The target is a homeodomain-like domain-containing protein from Rathayibacter.

Target sequence: MPRVKQTLTDEQTTRLRAAQRSLEDAEAELRDVVRDLLNEGASIRELAAAAEISTNTVQRWKRGE

Starting minibinder sequence: SAALVYAKFFRVLIDFQRAFIFLISSPLSPAALASSFSSLASSFRSAVSRVAGYASSREMRERLERRARRVAERNRRILEEEVRERERRAQ

Predicted structure:
């Protein structure tokens, strides 16, 4: 998350952290779905194109990273 | 294929979350923040509907749309709290 130069209240900080965790959850879910589909034989290149990520990233996720 | 539909769906979800975080981090007025979220949520709804249209079954389509609604509702609640706080500071 980029640094905000304005002073944040504790409530604003809490809301930003909640939104960031939600993003991290969505990224983890994409990774989990991609790994499951790879285990079922899905094409690395097809998945990388669909998710708009590099084939290197898909390969890393296949390895459990 | 189902694999492609799920991958496209989560890509749409990630893009929505990134745009939302950028939005609530921006120094916008309460009215501008609410208006921008309305536009973002509308674009998200359209993108989800398009991806869900490729789903292999009605069950899959409904599952994707239900998931998207839950995410949008959570973001809306966060946005409304931020709008109220900015309104209080402006008074």
């Amino acid at each position: 998350m980029p640094r905000v130069k304005q002073t944040l209240t504790d409530e604003q900080t809490t809301r930003l952290r909640a939104a960031q965790r939600s993003l991290e959850d969505a990224e983890a879910e994409l990774r989990d779905v991609v790994r499951d589909l790879l285990n079922e034989g899905a094409s690395i290149r097809e998945l990388a194109a669909a998710a708009e990520i590099s084939t290197n990233t898909v390969q890393r996720w296949k390895r459990g990273e | 294929s189902a694999a492609l539909v799920y991958a496209k769906f989560f890509r749409v979800l990630i893009d929505f979350q990134r745009a939302f975080i950028f939005l609530i981090s921006s120094p916008l007025s309460p009215a501008a923040l609410a208006s921008s979220f309305s536009s973002l949520a509308s674009s998200f709804r359209s993108a989800v509907s398009r991806v869900a249209g490729y789903a292999s079954s009605r069950e899959m389509r409904e599952r994707l749309e239900r998931r998207a609604r839950r995410v949008a509702e959570r973001n809306r609640r966060i946005l409304e709290e931020e709008v109220r706080e900015r309104e209080r500071r402006a008074q």

All structures and binding outcomes here are computed predictions, not measurements.

Problem. Phe10, in the binder's first helix, rests against target Glu29, Leu30 and Val33. Does F10R compromise recognition of the target?

Solution. Yes, predicted recognition is severely compromised, and the starting design remains the running best. The variant cannot be placed reliably on the target, so its contacts are unknown. A long, charged side chain probably suits the nonpolar surface of target Leu30 and Val33 poorly, despite the acid nearby.

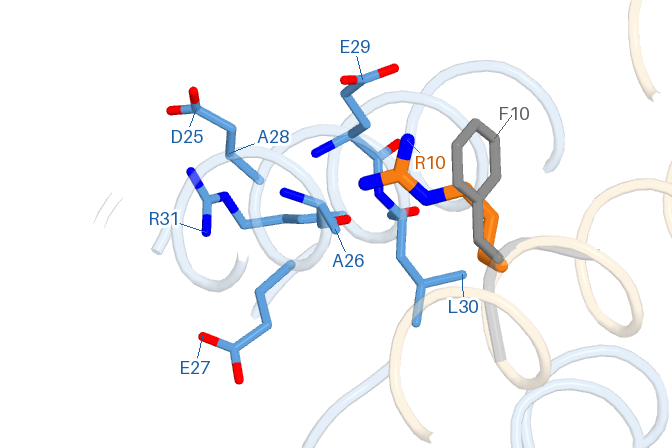
F10R laid onto the earlier design's pose, with the old side chain gray, the new one orange, and target residues, including Glu29 and Leu30, blue. These views use one predicted model apiece and draw its polar contacts as dashes; the text counts only contacts that most of the models share.

Problem. Ala7, in the binder's first helix, touches target Ala50. How would binding shift if the binder took on A7I?

Solution. It is predicted to strengthen, and A7I joins the running best. Isoleucine keeps the contact with target Ala50 and also reaches Leu30, Val33, Val34 and Ala51. The larger, branched side chain likely fills hydrophobic space that alanine leaves empty.

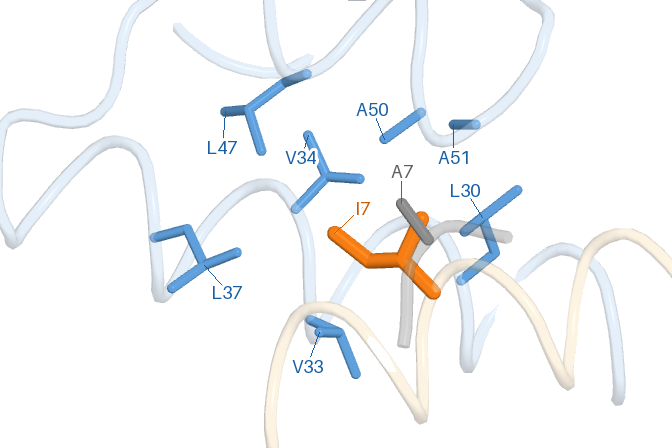
A7I with target Leu30, Val33, Val34, Ala50 and Ala51.

Problem. Ser25, in the binder's first helix, only grazes target Leu16. How does S25W alter the way the binder recognises the target?

Solution. Predicted recognition worsens, so serine stays. Tryptophan lies against target Leu8 and Leu16, but binder Arg11 loses its packing with target Ala51, and binder Glu85 loses its bonds to target Thr9 and Arg15. Accommodating the bulky ring may shift the rest of the interface.

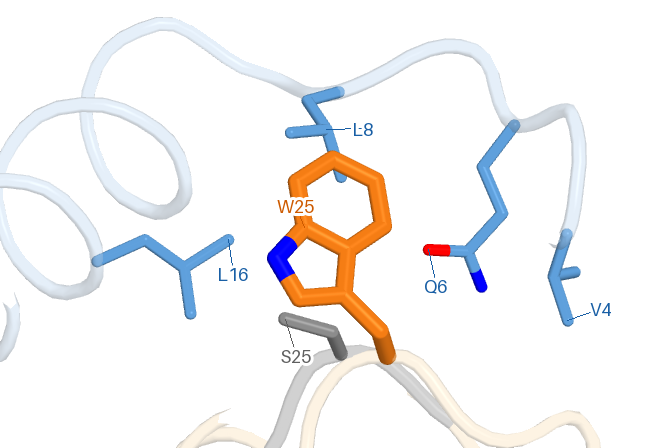
S25W with target Leu8 and Leu16.

Problem. Gln17, in the binder's first helix, hydrogen-bonds to the backbone of target Ala19 and leans on Leu23. Does Q17W compromise recognition?

Solution. Yes, recognition is expected to suffer, and the substitution is dropped. Tryptophan touches target Ala19, Ser22 and Leu23 without forming the hydrogen bond. Its double ring may be too large for this partly polar site.

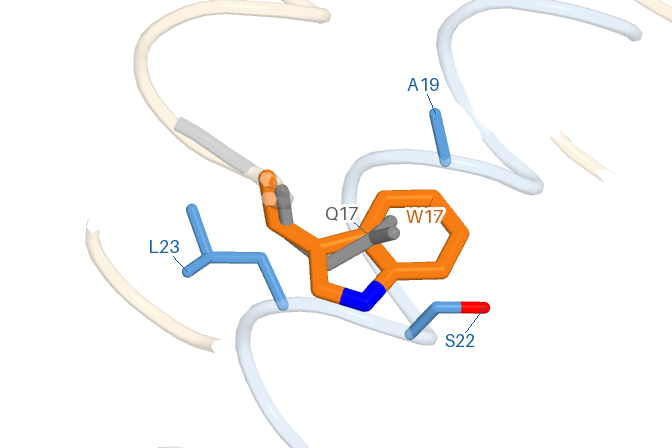
Q17W with target Ala19, Ser22 and Leu23.

Problem. Arg67, in the binder's third helix, forms a salt bridge with target Glu29. How would binding shift with R67P?

Solution. It would likely weaken, according to the prediction, so arginine stays. Proline makes no lasting contact with the target. The lost charge pair is a plausible cause, and proline may also distort the helix.

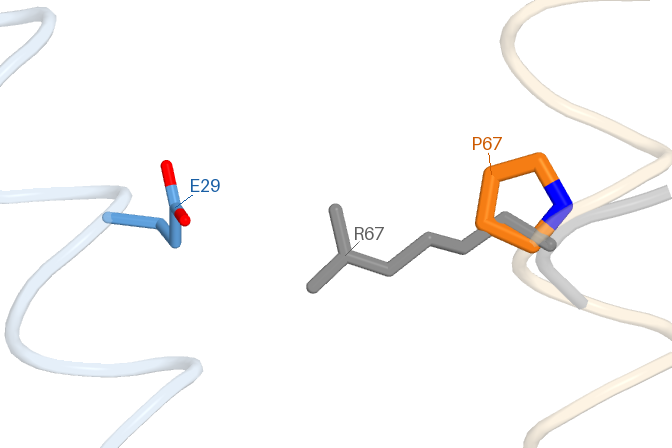
R67P with target Glu29.

Problem. R67V replaces the same binder arginine, the partner of target Glu29, with a small branched side chain. How does it alter recognition?

Solution. Modelled recognition worsens, leaving the running best unchanged. Valine also fails to hold a contact with the target. Since it lacks proline's backbone constraint, the missing salt bridge is the simplest explanation for both variants.

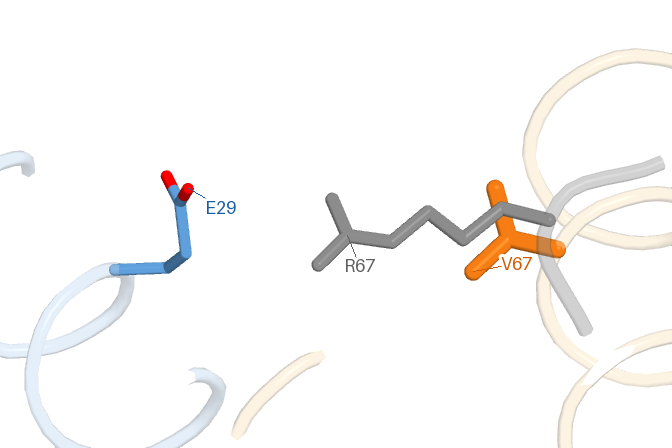
R67V with target Glu29.

Problem. Ile14, in the binder's first helix, nestles among target Leu23, Ala26, Glu27 and Leu30. Does I14R compromise recognition?

Solution. Yes, predicted recognition falls sharply, and isoleucine is retained. No trustworthy bound arrangement emerges. The likely difficulty is burying a charge in a mostly hydrophobic patch at the centre of the interface.

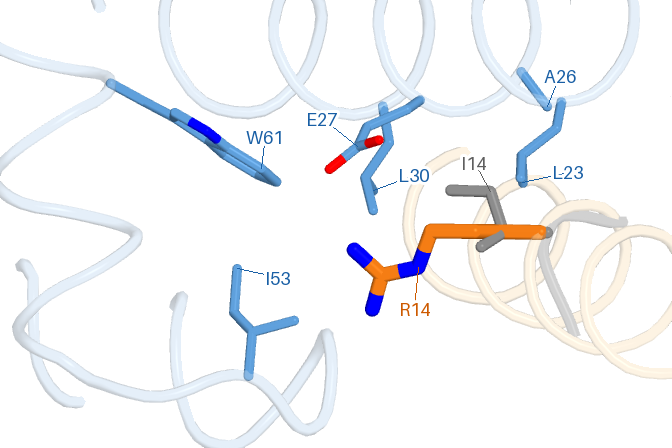
I14R with target Leu23, Ala26, Glu27 and Leu30.

Problem. Glu81, in the binder's third helix, lies against target Arg15. How would binding shift if the binder took on E81R?

Solution. It is expected to weaken, so glutamate stays. The new arginine makes only glancing contact with target Arg15, probably because the two positive charges repel.

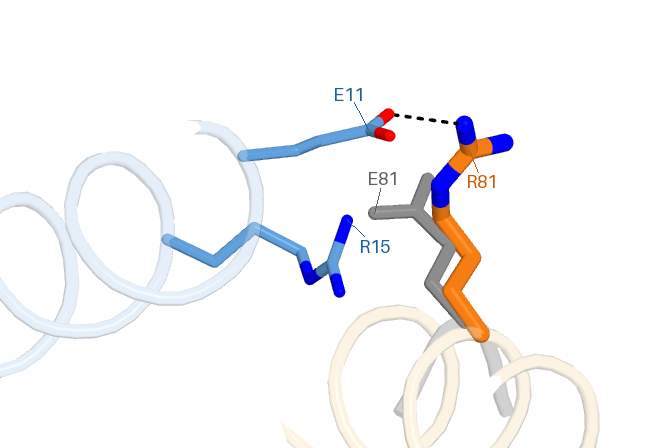
E81R with target Glu11 and Arg15.

Problem. F10Q puts a neutral amide where binder Phe10 meets target Glu29, Leu30 and Val33. How does it alter recognition?

Solution. Predicted recognition is essentially unchanged, and the substitution is not carried forward. Glutamine still touches target Glu29 and Leu30, but not Val33. Binder Tyr6 gains a hydrogen bond to target Glu29 and binder Leu4 meets target Glu46, while binder Glu85 loses its bond to target Thr9. These changes may cancel, and an aromatic ring appears unnecessary here.

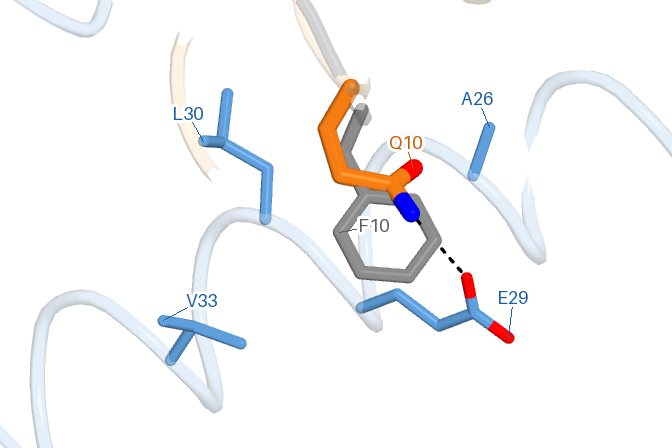
F10Q with target Ala26, Glu29, Leu30 and Val33.

Problem. Glu82, in the binder's third helix, touches and hydrogen-bonds to target Gln12 and forms a salt bridge with target Arg15. Does E82A compromise recognition?

Solution. Yes, modelled recognition is compromised, and glutamate is kept. Alanine has no persistent target contact. Binder Ile24 also leaves target Leu16, and binder Glu85 loses its bonds to target Thr9 and Arg15, suggesting that the original glutamate steadies this end of the interface.

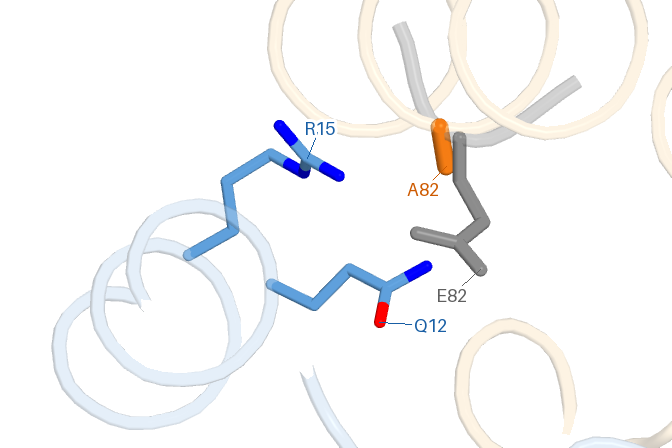
E82A with target Gln12 and Arg15.

Problem. Asp15, in the binder's first helix, sits near another negative charge, target Glu52. How would binding shift with D15N?

Solution. Predicted binding hardly shifts, so the running best stands. Asparagine removes the like-charge pairing and just brushes target Glu52, while binder Arg11 stops packing against target Ala51. Either the repulsion costs little, or the lost packing may offset its relief.

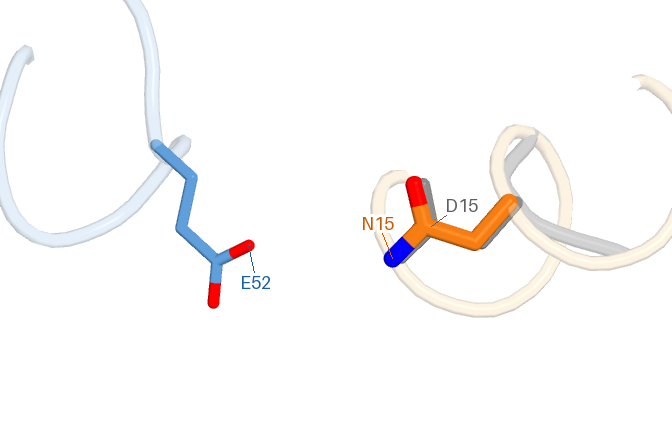
D15N with target Glu52.

Problem. Arg89, in the binder's third helix, lightly touches target Thr9 and Gln12. How does R89T alter recognition?

Solution. Computed recognition is about the same, and arginine stays. Threonine maintains no contact with the target, which suggests that these peripheral touches contribute little.

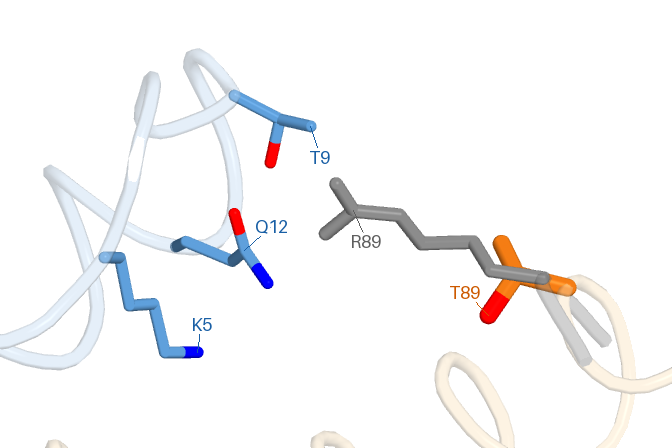
R89T with target Lys5, Thr9 and Gln12.

Problem. F10L replaces binder Phe10, still against target Glu29, Leu30 and Val33, with a smaller hydrophobic residue. Does it compromise recognition?

Solution. No, predicted recognition improves, and the running best becomes A7I+F10L. Leucine touches target Glu29 and Leu30. Binder Tyr6 gains a hydrogen bond to target Glu29 and binder Lys8 reaches target Ala50, though binder Ile24 loses target Leu16. A smaller side chain may let the helix settle more snugly. Glutamine allows the same tyrosine bond without a net gain, so leucine's nonpolar character probably matters too.

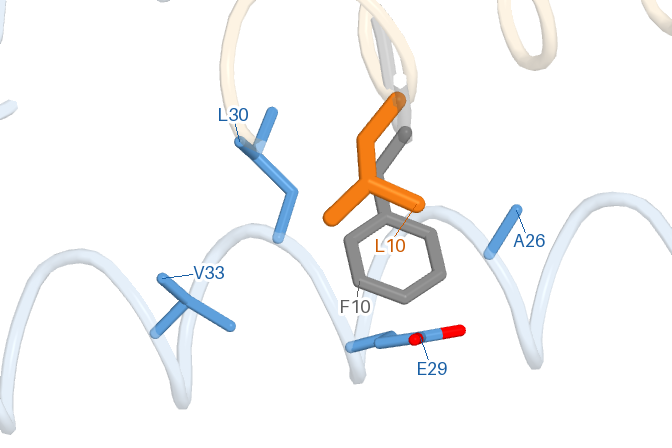
F10L with target Ala26, Glu29, Leu30 and Val33.

Problem. In the running best, binder Gln17 now hydrogen-bonds to target Ser22 and rests on Leu23. How would binding shift if the binder took on Q17H?

Solution. It is predicted to strengthen, and Q17H is carried forward. Histidine gives up the hydrogen bond but fits against target Ser22 and Leu23. Binder Ile7 gains target Leu37, and binder Ile24 regains target Leu16. A compact, polar ring seems to fit where tryptophan is too bulky.

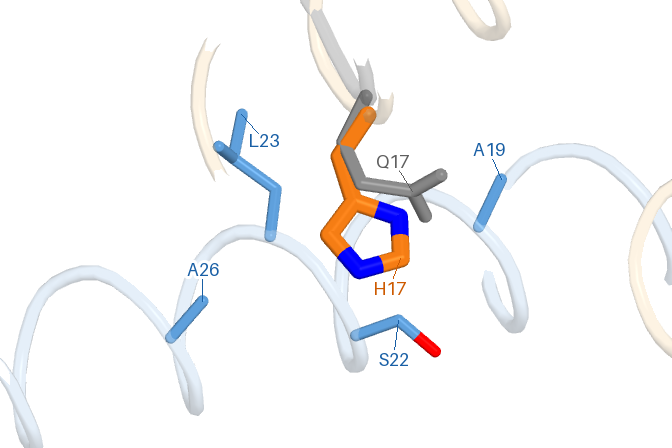
Q17H with target Ala19, Ser22, Leu23 and Ala26.

Problem. Binder Leu10 contacts target Glu29 and Leu30. How does L10H alter the way the binder recognises the target?

Solution. Predicted recognition worsens, so leucine stays. Histidine keeps both contacts and hydrogen-bonds to target Glu29, while binder Tyr6 loses its bond to that residue and binder Leu4 gains contact with target Glu46. One hydrogen bond merely replaces another, and the polar ring is probably a poorer partner for target Leu30.

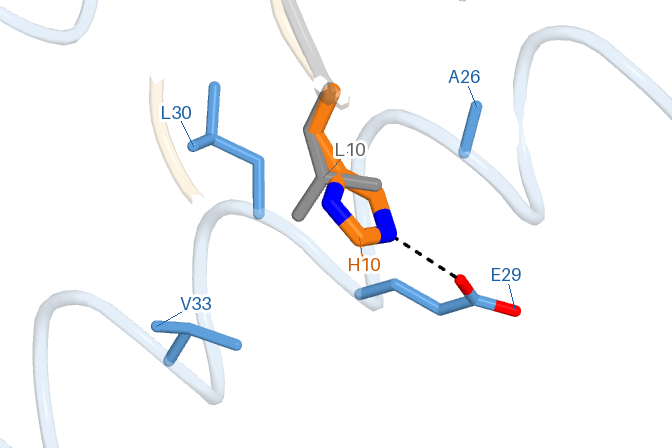
L10H with target Ala26, Glu29, Leu30 and Val33.

Problem. Binder Ile7 is surrounded by target Leu30, Val33, Leu37, Ala50 and Ala51. Does I7H compromise recognition?

Solution. Yes, the predicted loss is large, and isoleucine is kept. The modelled complex is too uncertain to assign contacts. A flat, polar ring likely matches neither the shape nor the chemistry of this hydrophobic pocket.

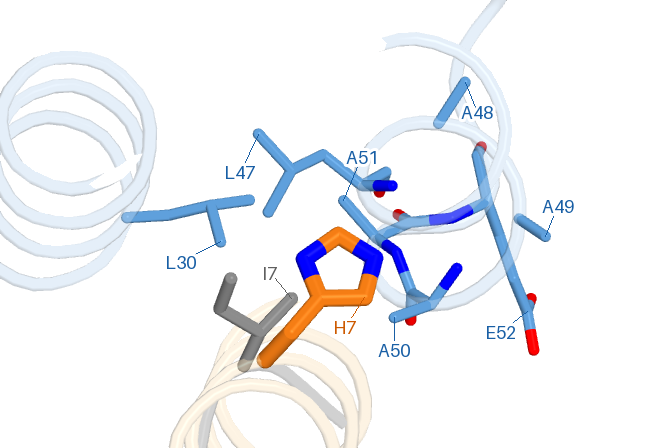
I7H laid onto the earlier design's pose, with target Leu30, Leu47, Ala50 and Ala51.

The best design overall is A7I+F10L+Q17H, which has a confidently modelled interface and is predicted to bind far better than the starting design.

Final sequence: SAALVYIKFLRVLIDFHRAFIFLISSPLSPAALASSFSSLASSFRSAVSRVAGYASSREMRERLERRARRVAERNRRILEEEVRERERRAQ

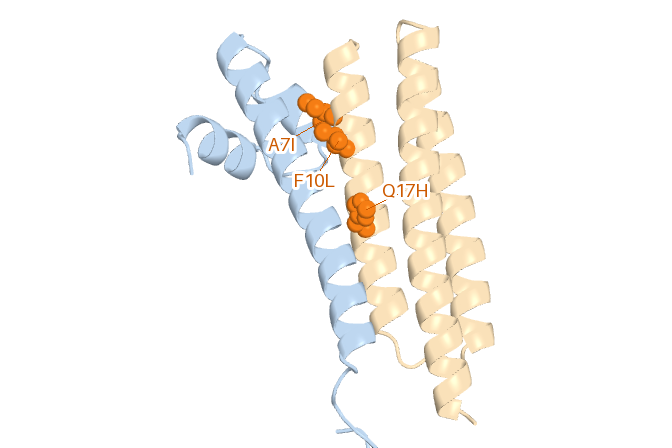
The whole final complex, with the target pale blue, the binder pale orange, and the side chains changed by A7I+F10L+Q17H as orange spheres.

For this target, the predictions favor a first helix that lays aliphatic side chains along the nonpolar surface. Binder position 7 does best with isoleucine in the pocket formed by target Leu30, Val33, Leu37, Ala50 and Ala51. Binder position 10 prefers leucine, although glutamine does as well as phenylalanine, and position 14 favors keeping isoleucine between target Leu23 and Leu30. At binder position 17, the compact ring of histidine suits the partly polar site by target Ser22.

On the third helix, the predictions favor complementary charges: binder Arg67 facing target Glu29, and binder Glu81 and Glu82 facing target Arg15. Binder positions 15 and 89 appear indifferent to the substitutions tried. The changes most worth avoiding in the binder are arginine at 10 or 14 and histidine at 7. Smaller predicted penalties follow from histidine in place of leucine at 10, tryptophan at 17 or 25, and removing or reversing the charges at 67, 81 and 82.